Substitutions in an antibody Fv designed against the SATB2 CMP domain

The starting design was an antibody Fv modelled against a patch of loops and helices on the CMP domain of the human DNA-binding protein SATB2. All structures and binding outcomes described here were computed rather than measured.

Target sequence: GLMIPVFCVVEQLDGSLEYDNREEHAEFVLVRKDVLFSQLVETALLALGYSHSSAAQAQGIIKLGRWNPLPLSYVTDAPDATVADMLQDVYHVVTLKIQLQS

Starting design: VH: EVQLVESGGGLVQPGGSLRLSCAASGFTFSKFTMNWVRQAPGKGLEWVGEIKNRLDSYTTHYAESVKGRFTISRDDSKNSLYLQMNSLKTEDTAVYYCARLLGNSFSDYLAASEFSPWGQGTTVTVSS VL: DIVMTQTPLSLSVTPGQPASISCKSSQSLLNKFGNQALNWVLQKPGQSPQRLIYEASYRSSGVPDRFSGSGSGTDFTLKISRVEAEDVGVYYCMQSKSPTTFGQGTKLEIK

Modelled complex:
Amino acid sequence: GLMIPVFCVVEQLDGSLEYDNREEHAEFVLVRKDVLFSQLVETALLALGYSHSSAAQAQGIIKLGRWNPLPLSYVTDAPDATVADMLQDVYHVVTLKIQLQS
Amino acid sequence: EVQLVESGGGLVQPGGSLRLSCAASGFTFSKFTMNWVRQAPGKGLEWVGEIKNRLDSYTTHYAESVKGRFTISRDDSKNSLYLQMNSLKTEDTAVYYCARLLGNSFSDYLAASEFSPWGQGTTVTVSS
Amino acid sequence: DIVMTQTPLSLSVTPGQPASISCKSSQSLLNKFGNQALNWVLQKPGQSPQRLIYEASYRSSGVPDRFSGSGSGTDFTLKISRVEAEDVGVYYCMQSKSPTTFGQGTKLEIK
Repeated sequence: GLMIPVFCVVEQLDGSLEYDNREEHAEFVLVRKDVLFSQLVETALLALGYSHSSAAQAQGIIKLGRWNPLPLSYVTDAPDATVADMLQDVYHVVTLKIQLQS
Repeated sequence: EVQLVESGGGLVQPGGSLRLSCAASGFTFSKFTMNWVRQAPGKGLEWVGEIKNRLDSYTTHYAESVKGRFTISRDDSKNSLYLQMNSLKTEDTAVYYCARLLGNSFSDYLAASEFSPWGQGTTVTVSS
Repeated sequence: DIVMTQTPLSLSVTPGQPASISCKSSQSLLNKFGNQALNWVLQKPGQSPQRLIYEASYRSSGVPDRFSGSGSGTDFTLKISRVEAEDVGVYYCMQSKSPTTFGQGTKLEIK
């Protein structure tokens, strides 16, 4: 189809010193194949109902098996790379970890 | 079936030029870094150069022994890889292979477990 | 350039006996993804090269279990637990962290 399901884990730190107080929301997000990879985090957060301000400020990390956690720039910094270019073959084993900024 | 097929080898005099082609099939050629590797008679494998994919701006790298004389190009619409060889020397006499090696891009490493094709080779002889 | 050094350069082995080939690199082959960018390639007589091992230790599809790769950083080893006649050829280590370079090759013969 025209979409790729991306498994997203969205984390918001509450500033607490208590362990395990973090809120994490894990959900598959359908992302159009032609979305630019640089826009993946923002697009995913908007699809999950977060505000434009939160979505524009969030940072993401790709987790893939035993690989090092990868900032999106380690995957590609090509401005015309799409989500399909980068993830089409591996979406089923990738987690997009998103940390909301406060 | 995954295949790489080289062509264009032949006999050429020192100082001459020759263009090699490699036709790819059975995989998505445009996703991968492509390589030329050569083997002089009775010698080991020597990497000649690479050309990366569109997402790495088709960047090329060359072995020092061929830099400035050889040019690698690709045409993704034709699933084809090329090696233009200029100012040929007798030392360039070898079998030339095209290959999809484990490259150094994200896409190349993602596909590391996939079959890593080499062509059958094409022979270049540089002799007076 | 990353220099790849193989030892030994030649092996003569009785069928059924083990064989071991060492490959040392001039720089660590650990890449930014956390993978060891080391491959083993075999060229049988009269044939094109074929990959045996990728990422130091993973066998390519169709490669028998008697082949195993190990190592990390700069020191890598290919082992054949029981050499068979079909294993004859030249074995190369090959790095893929930066522009590719090959070791000198190890010729394996049956004695």

Numbering runs sequentially along each chain, without an antibody scheme. Binder residues are marked VH or VL, and unmarked residues belong to the target.

The centre of the interface was hydrophobic. VH F106 lay against W67, L70, V75 and M86, while VH Y109, VH L110 and VL F33 also gathered around W67. Salt bridges flanked this centre, joining VH K31 to D89, VH R54 to D80 and D85, and VL E55 to R66. Each variant was made from, and compared with, the best design so far, called the template.

With VH S107->K, the modelled complex seemed about as tightly bound as before. The serine had made no steady contact, whereas the lysine lay against M86, hydrogen-bonded to the backbone of D85 and M86, and formed a salt bridge with D89. The cost of taking a flexible, charged side chain out of water may have cancelled these gains. The starting design remained the template.

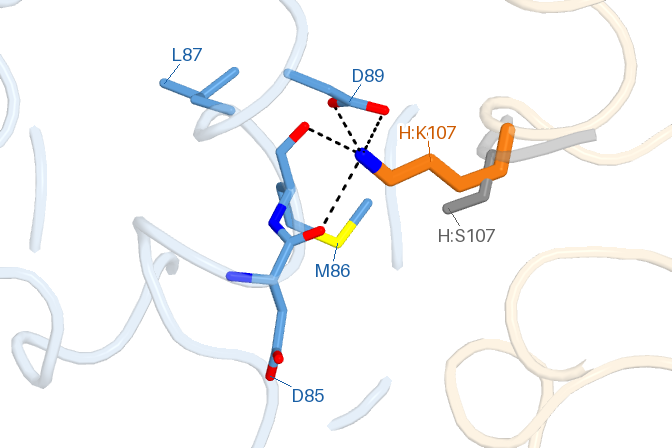
VH S107->K is shown with the old side chain in gray, the new one in orange, and target D85, M86, L87 and D89 in blue. Only one of the repeated predictions is pictured each time, with dashes for its possible hydrogen bonds; the text follows the consensus of the predictions, so the two can differ.

The binder with VL K32->V and VL N35->Y was predicted to be comparable to the template and was not kept. The valine still touched Y74 but lacked the lysine's backbone hydrogen bond to N68. The tyrosine leaned on W67, which the asparagine had only grazed, while VH F106 and VH L110 lost contact with that ring. Old contacts seem to have been traded for new ones.

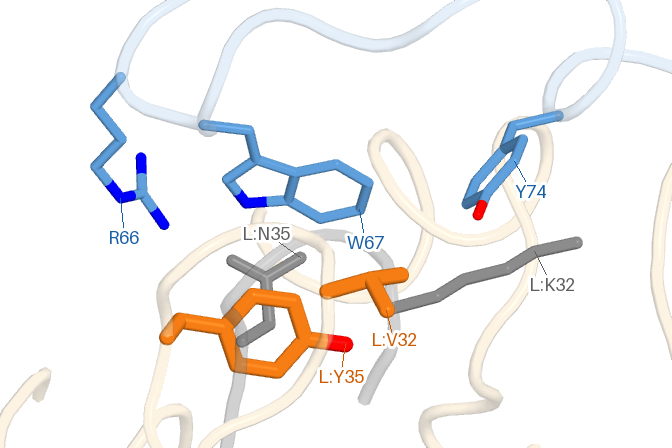
VL K32->V and VL N35->Y are shown with target R66, W67 and Y74.

The predicted outcome of VH L55->H with VL F33->R was a large loss of binding, and the pair was discarded. The leucine had rested on A81, D85 and M86, and the phenylalanine on W67 and L70. The variant could not be placed reliably, so its contacts were unknown. Polar or charged groups probably suited these packing sites poorly, though neither substitution was tested alone.

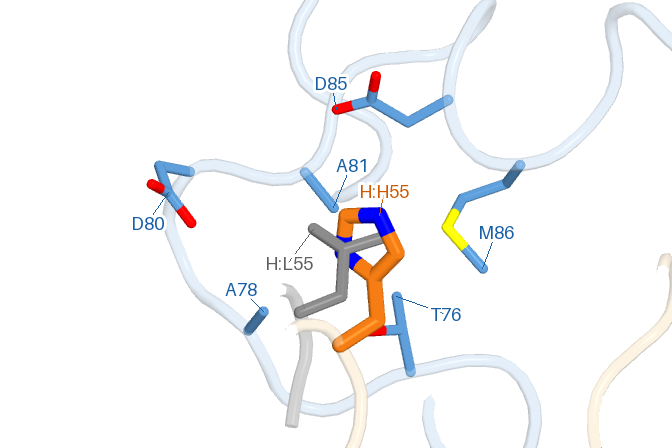
VH L55->H is shown with target residues including A81, D85 and M86.

For VH F106->L, the computed binding outlook was strongly negative, and the template stood. Again no trustworthy bound arrangement emerged. Leucine is hydrophobic but smaller than phenylalanine and lacks its flat face, so spanning W67, L70, V75 and M86 probably took the size and shape of the ring.

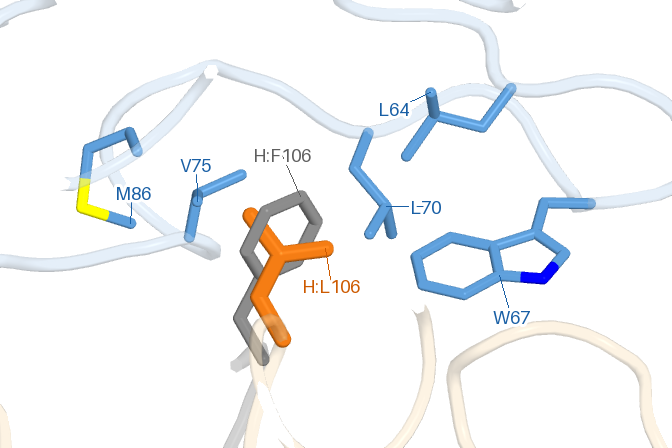
VH F106->L is shown with target L64, W67, L70, V75 and M86.

With VH L102->P and VH F115->D, the modelled complex seemed just as tightly bound, and neither was carried forward. Both positions lay in CDR-H3, but neither held a steady target contact before or after. That may explain why such drastic chemical changes were tolerated, with only scattered contact shifts elsewhere.

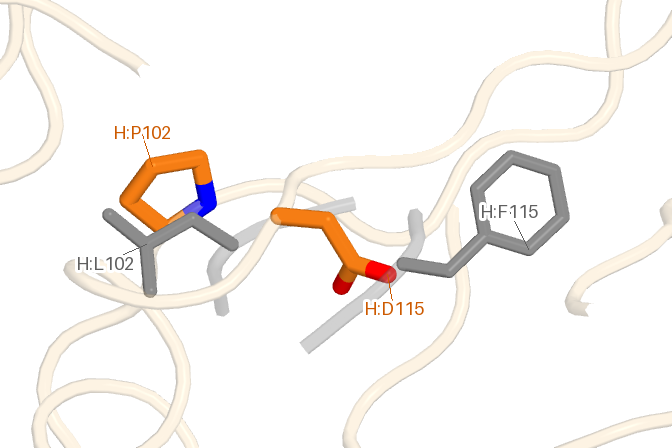
VH L102->P and VH F115->D are shown, with no target residue near enough to draw.

The binder with VL E55->Y and VL Y58->G was predicted to be weaker than the template and was set aside. Both original CDR-L2 residues had held R66, the glutamate by a salt bridge and the tyrosine by a hydrogen bond and packing. The new tyrosine lay against W67 instead, and the glycine made no lasting contact. Releasing R66 was the likely cost.

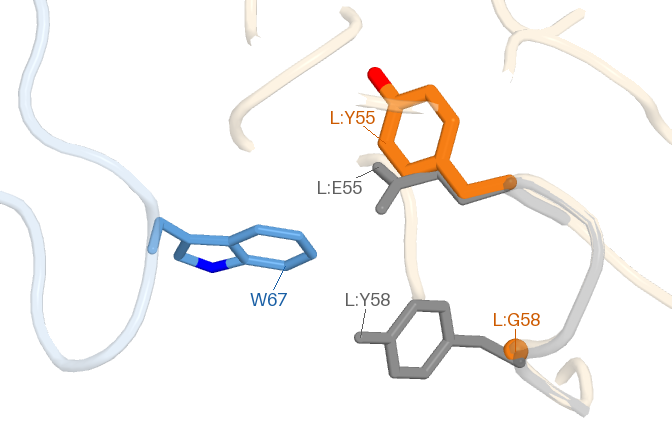
VL E55->Y and VL Y58->G are shown with target W67, the old binder overlaid on the new pose.

The predicted outcome of VL G34->H was a large loss of binding, so the glycine stayed. It had only brushed N68, and the histidine only brushed N68 and Y74. However, VL K32 lost its backbone hydrogen bond to N68, and VH F106 came away from W67 and L70. Glycine permits backbone shapes that other residues resist, so replacing it may have distorted CDR-L1 and shifted the binder.

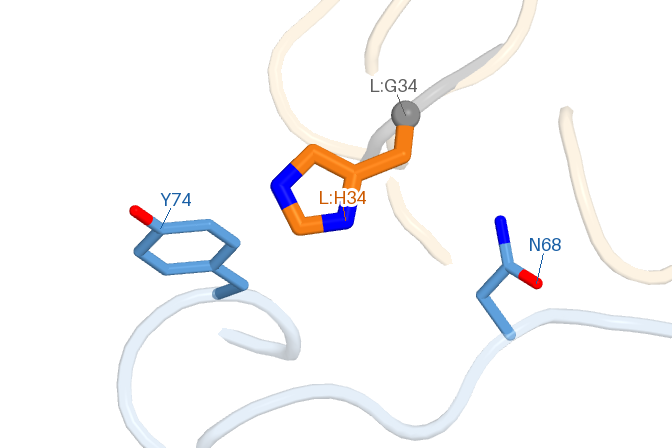
VL G34->H is shown with target N68 and Y74, the old binder overlaid on the new pose.

With VH N53->Y and VH Y109->M, the modelled complex seemed more tightly bound, and this variant became the template. VH position 53 made no steady contact in either form. The methionine lay on W67 as the tyrosine had, and VH L110 now reached L64. A flexible side chain may have let the loop settle better, but the credit could not be divided between the substitutions.

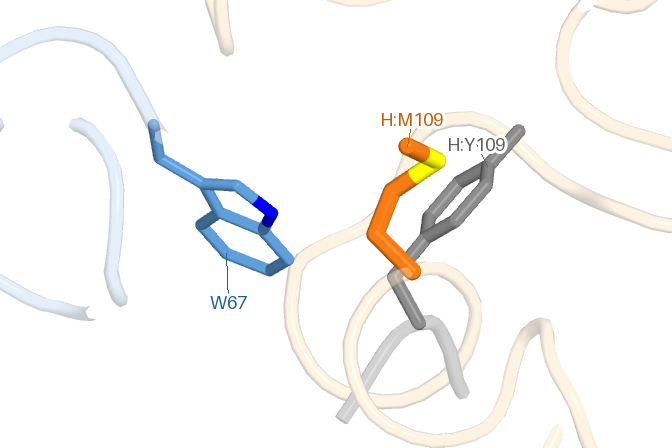
VH Y109->M is shown with target W67.

The binder with VH M109->I and VL K32->Y was predicted to be weaker and was dropped. The isoleucine still met W67, and the tyrosine added L70 and P71 to the lysine's contacts. Meanwhile VH F106 lost W67 and VH L110 lost L64. Extra packing at the rim apparently did not repay a loosened centre.

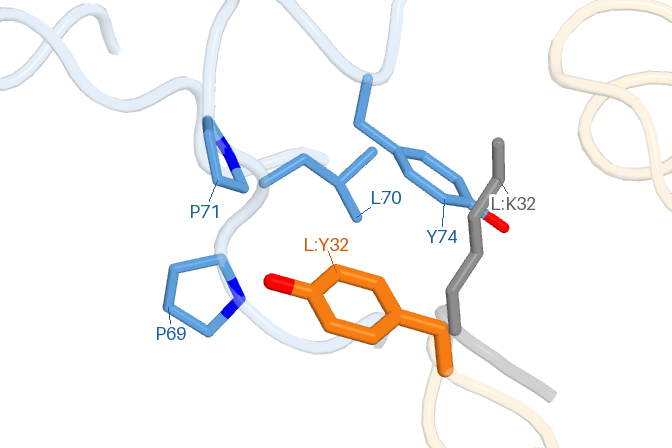
VL K32->Y is shown with target P69, L70, P71 and Y74.

The predicted outcome of VH S105->N, VH F115->D and VL N35->K was no real change in binding, and the template was retained. Neither VH position engaged the target before or after. The lysine packed against W67 more fully than the asparagine had, a gain perhaps offset by lost backbone hydrogen bonds from VH L55 to T76 and from VL K32 to N68.

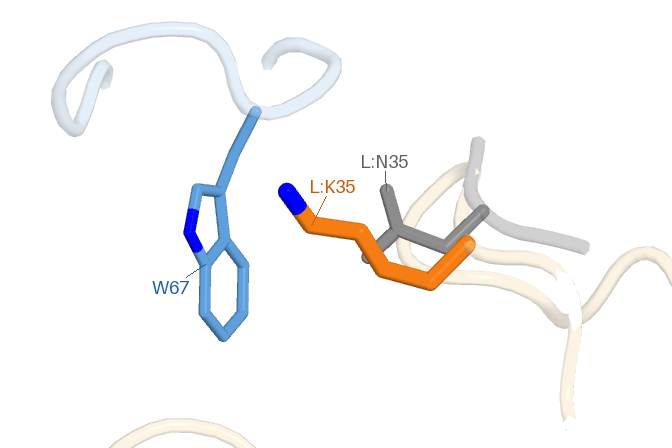
VL N35->K is shown with target W67.

For VH S107->F, the computed binding outlook was positive, and the variant became the template. Where the serine had held nothing steadily, the phenylalanine lay against M86, and no other contact changed. Covering the nonpolar methionine was the likely benefit. Lysine had also reached M86 from here without a predicted gain, which suggests that an uncharged, hydrophobic partner suited it better.

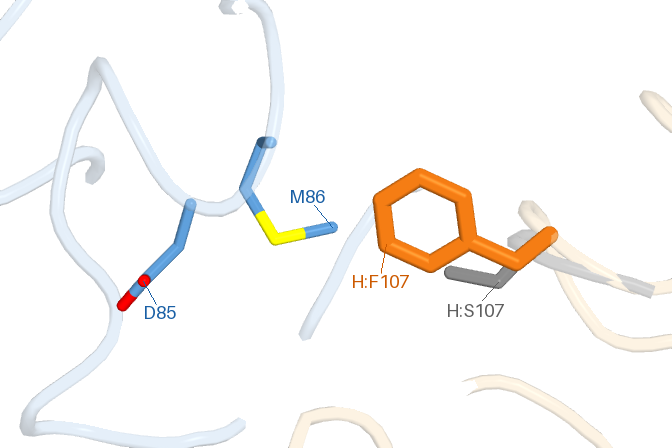
VH S107->F is shown with target D85 and M86.

With VH S57->H, VH F107->W and VH L110->K, the modelled complex seemed far more loosely bound, and all were rejected. The histidine preserved a hydrogen bond to D77, and the tryptophan still covered M86. The lysine, however, replaced a leucine nestled among L64, W67 and V90, and brought a positive charge close to R66. VH F106 also lost W67 and L70. Charge repulsion was a plausible cause, although no variant isolated it.

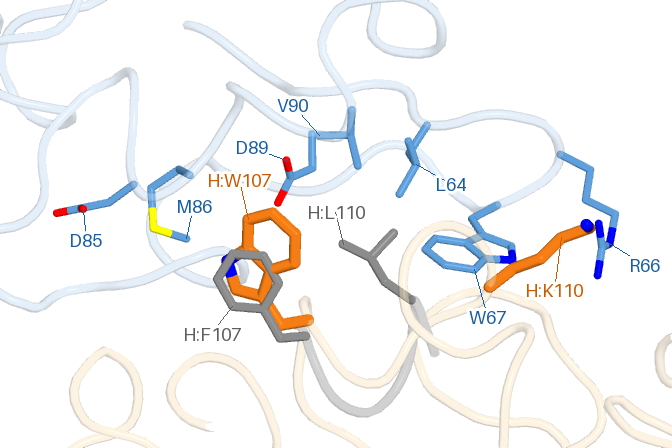
VH L110->K and VH F107->W are shown with target residues including R66, W67, M86 and V90.

The binder with VH Y53->N, VH F107->N and VH M109->Y was predicted to be far weaker and was not kept. The asparagine at VH 107 only skimmed D85 and M86, and VH L55 also let go of M86. The other substitutions restored starting residues, with VH 109 still on W67 and VH 53 still without steady contact. Undoing that favorable pair and uncovering M86 probably both contributed.

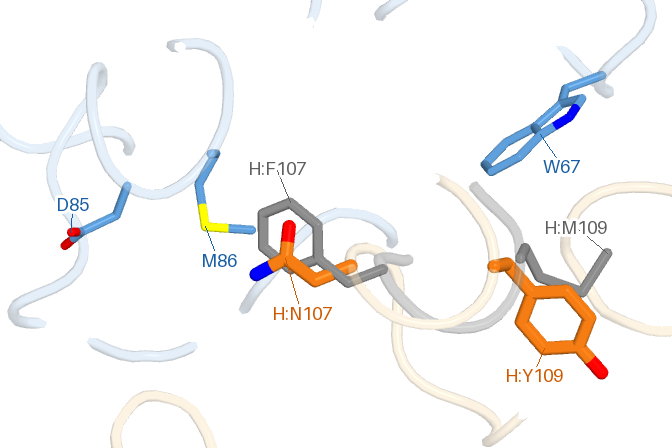
VH F107->N and VH M109->Y are shown with target W67, D85 and M86.

The predicted outcome of VH S105->D, VL F33->Y and VL N35->I was a slight gain in binding, and all entered the template. VH 105 still made no steady contact. The tyrosine kept the phenylalanine's packing on W67 and L70 and its backbone hydrogen bond with N68. The isoleucine exchanged a hydrogen bond to R66 for packing against R66 and W67. That nonpolar cover may have helped, though its share was uncertain.

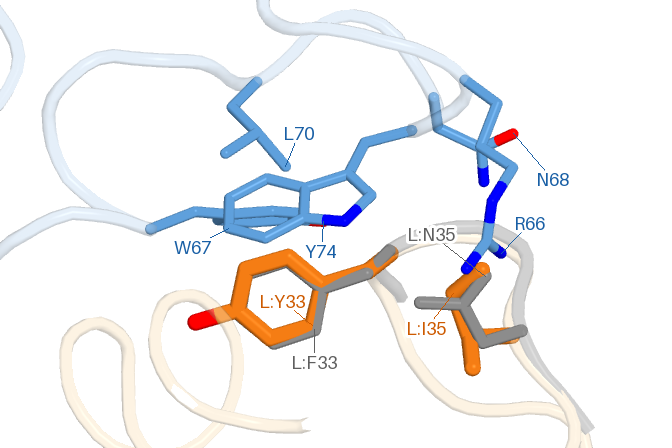
VL F33->Y and VL N35->I are shown with target R66, W67, N68, L70 and Y74.

For VH F107->I with VH M109->L, the computed binding outlook was slightly positive, and both were carried forward. The new side chains kept the old partners, M86 and W67 respectively. Nearby, VH F106 reached L64, and VL Y33 now lay against Y74 and hydrogen-bonded to its backbone. The compact, branched residues may have allowed their neighbours a closer fit.

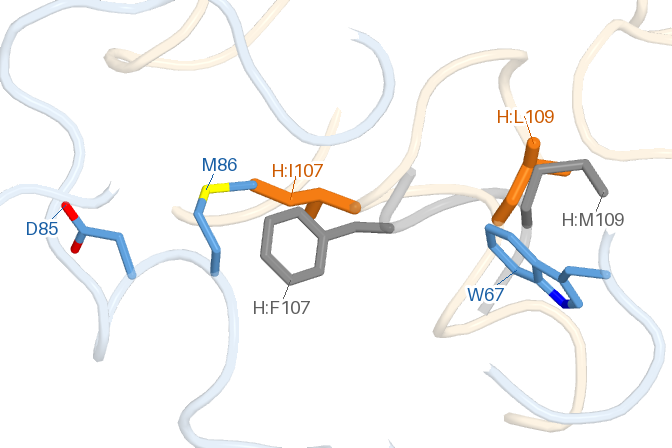
VH F107->I and VH M109->L are shown with target W67, D85 and M86.

With VL Y33->F and VL E55->D, the modelled complex seemed more loosely bound, and the template stood. Lacking the hydroxyl, the phenylalanine lost the hydrogen bond to the Y74 backbone, along with the packing there, and VH F106 lost L64. The aspartate kept the salt bridge with R66. The contacts pointed to the missing hydroxyl, but the shorter acid may also have mattered.

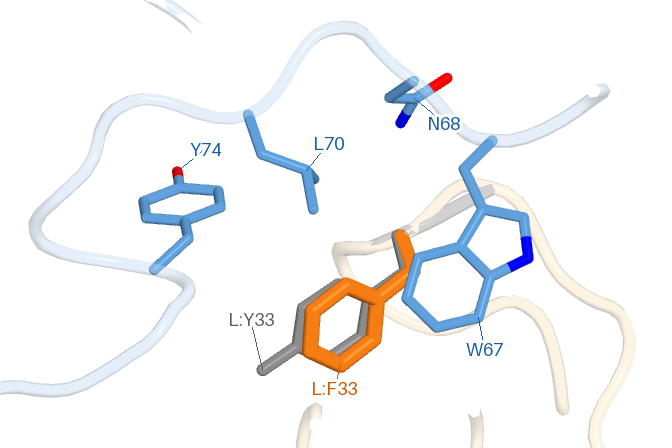
VL Y33->F is shown with target W67, N68, L70 and Y74.

The best design overall carried VH N53->Y, VH S105->D, VH S107->I, VH Y109->L, VL F33->Y and VL N35->I. It was predicted to bind far better than the starting design, and its interface was modelled with confidence.

Final design: VH: EVQLVESGGGLVQPGGSLRLSCAASGFTFSKFTMNWVRQAPGKGLEWVGEIKYRLDSYTTHYAESVKGRFTISRDDSKNSLYLQMNSLKTEDTAVYYCARLLGNDFIDLLAASEFSPWGQGTTVTVSS VL: DIVMTQTPLSLSVTPGQPASISCKSSQSLLNKYGIQALNWVLQKPGQSPQRLIYEASYRSSGVPDRFSGSGSGTDFTLKISRVEAEDVGVYYCMQSKSPTTFGQGTKLEIK

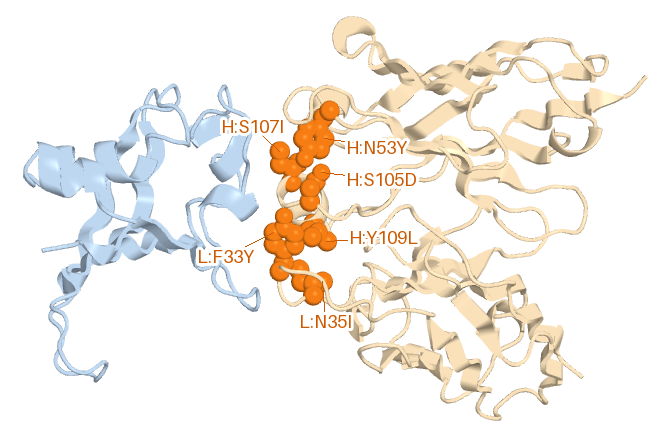
The whole final complex is shown with the target in pale blue, the binder in pale orange, and side chains that differ from the start as orange spheres.

For this target, the predictions favored hydrophobic cover over W67, L70 and M86. That meant an aromatic ring at VH 106, a nonpolar residue such as isoleucine or phenylalanine at VH 107, and leucine at VH 110. Evidence from combined substitutions also supported leucine or methionine at VH 109, leucine at VH 55, isoleucine at VL 35, and a tyrosine at VL 33 able to reach the Y74 backbone. Around this centre, the favored designs kept complementary charges, with VH K31 facing D89, VH R54 facing D80 and D85, and VL E55 holding R66 alongside VL Y58.

The predictions argued against shrinking VH F106, putting bulk in place of VL G34, releasing R66, or introducing positive charge at VH 110 or VL 33. Added contacts at the rim brought no predicted benefit when VH F106 lost its seat on W67.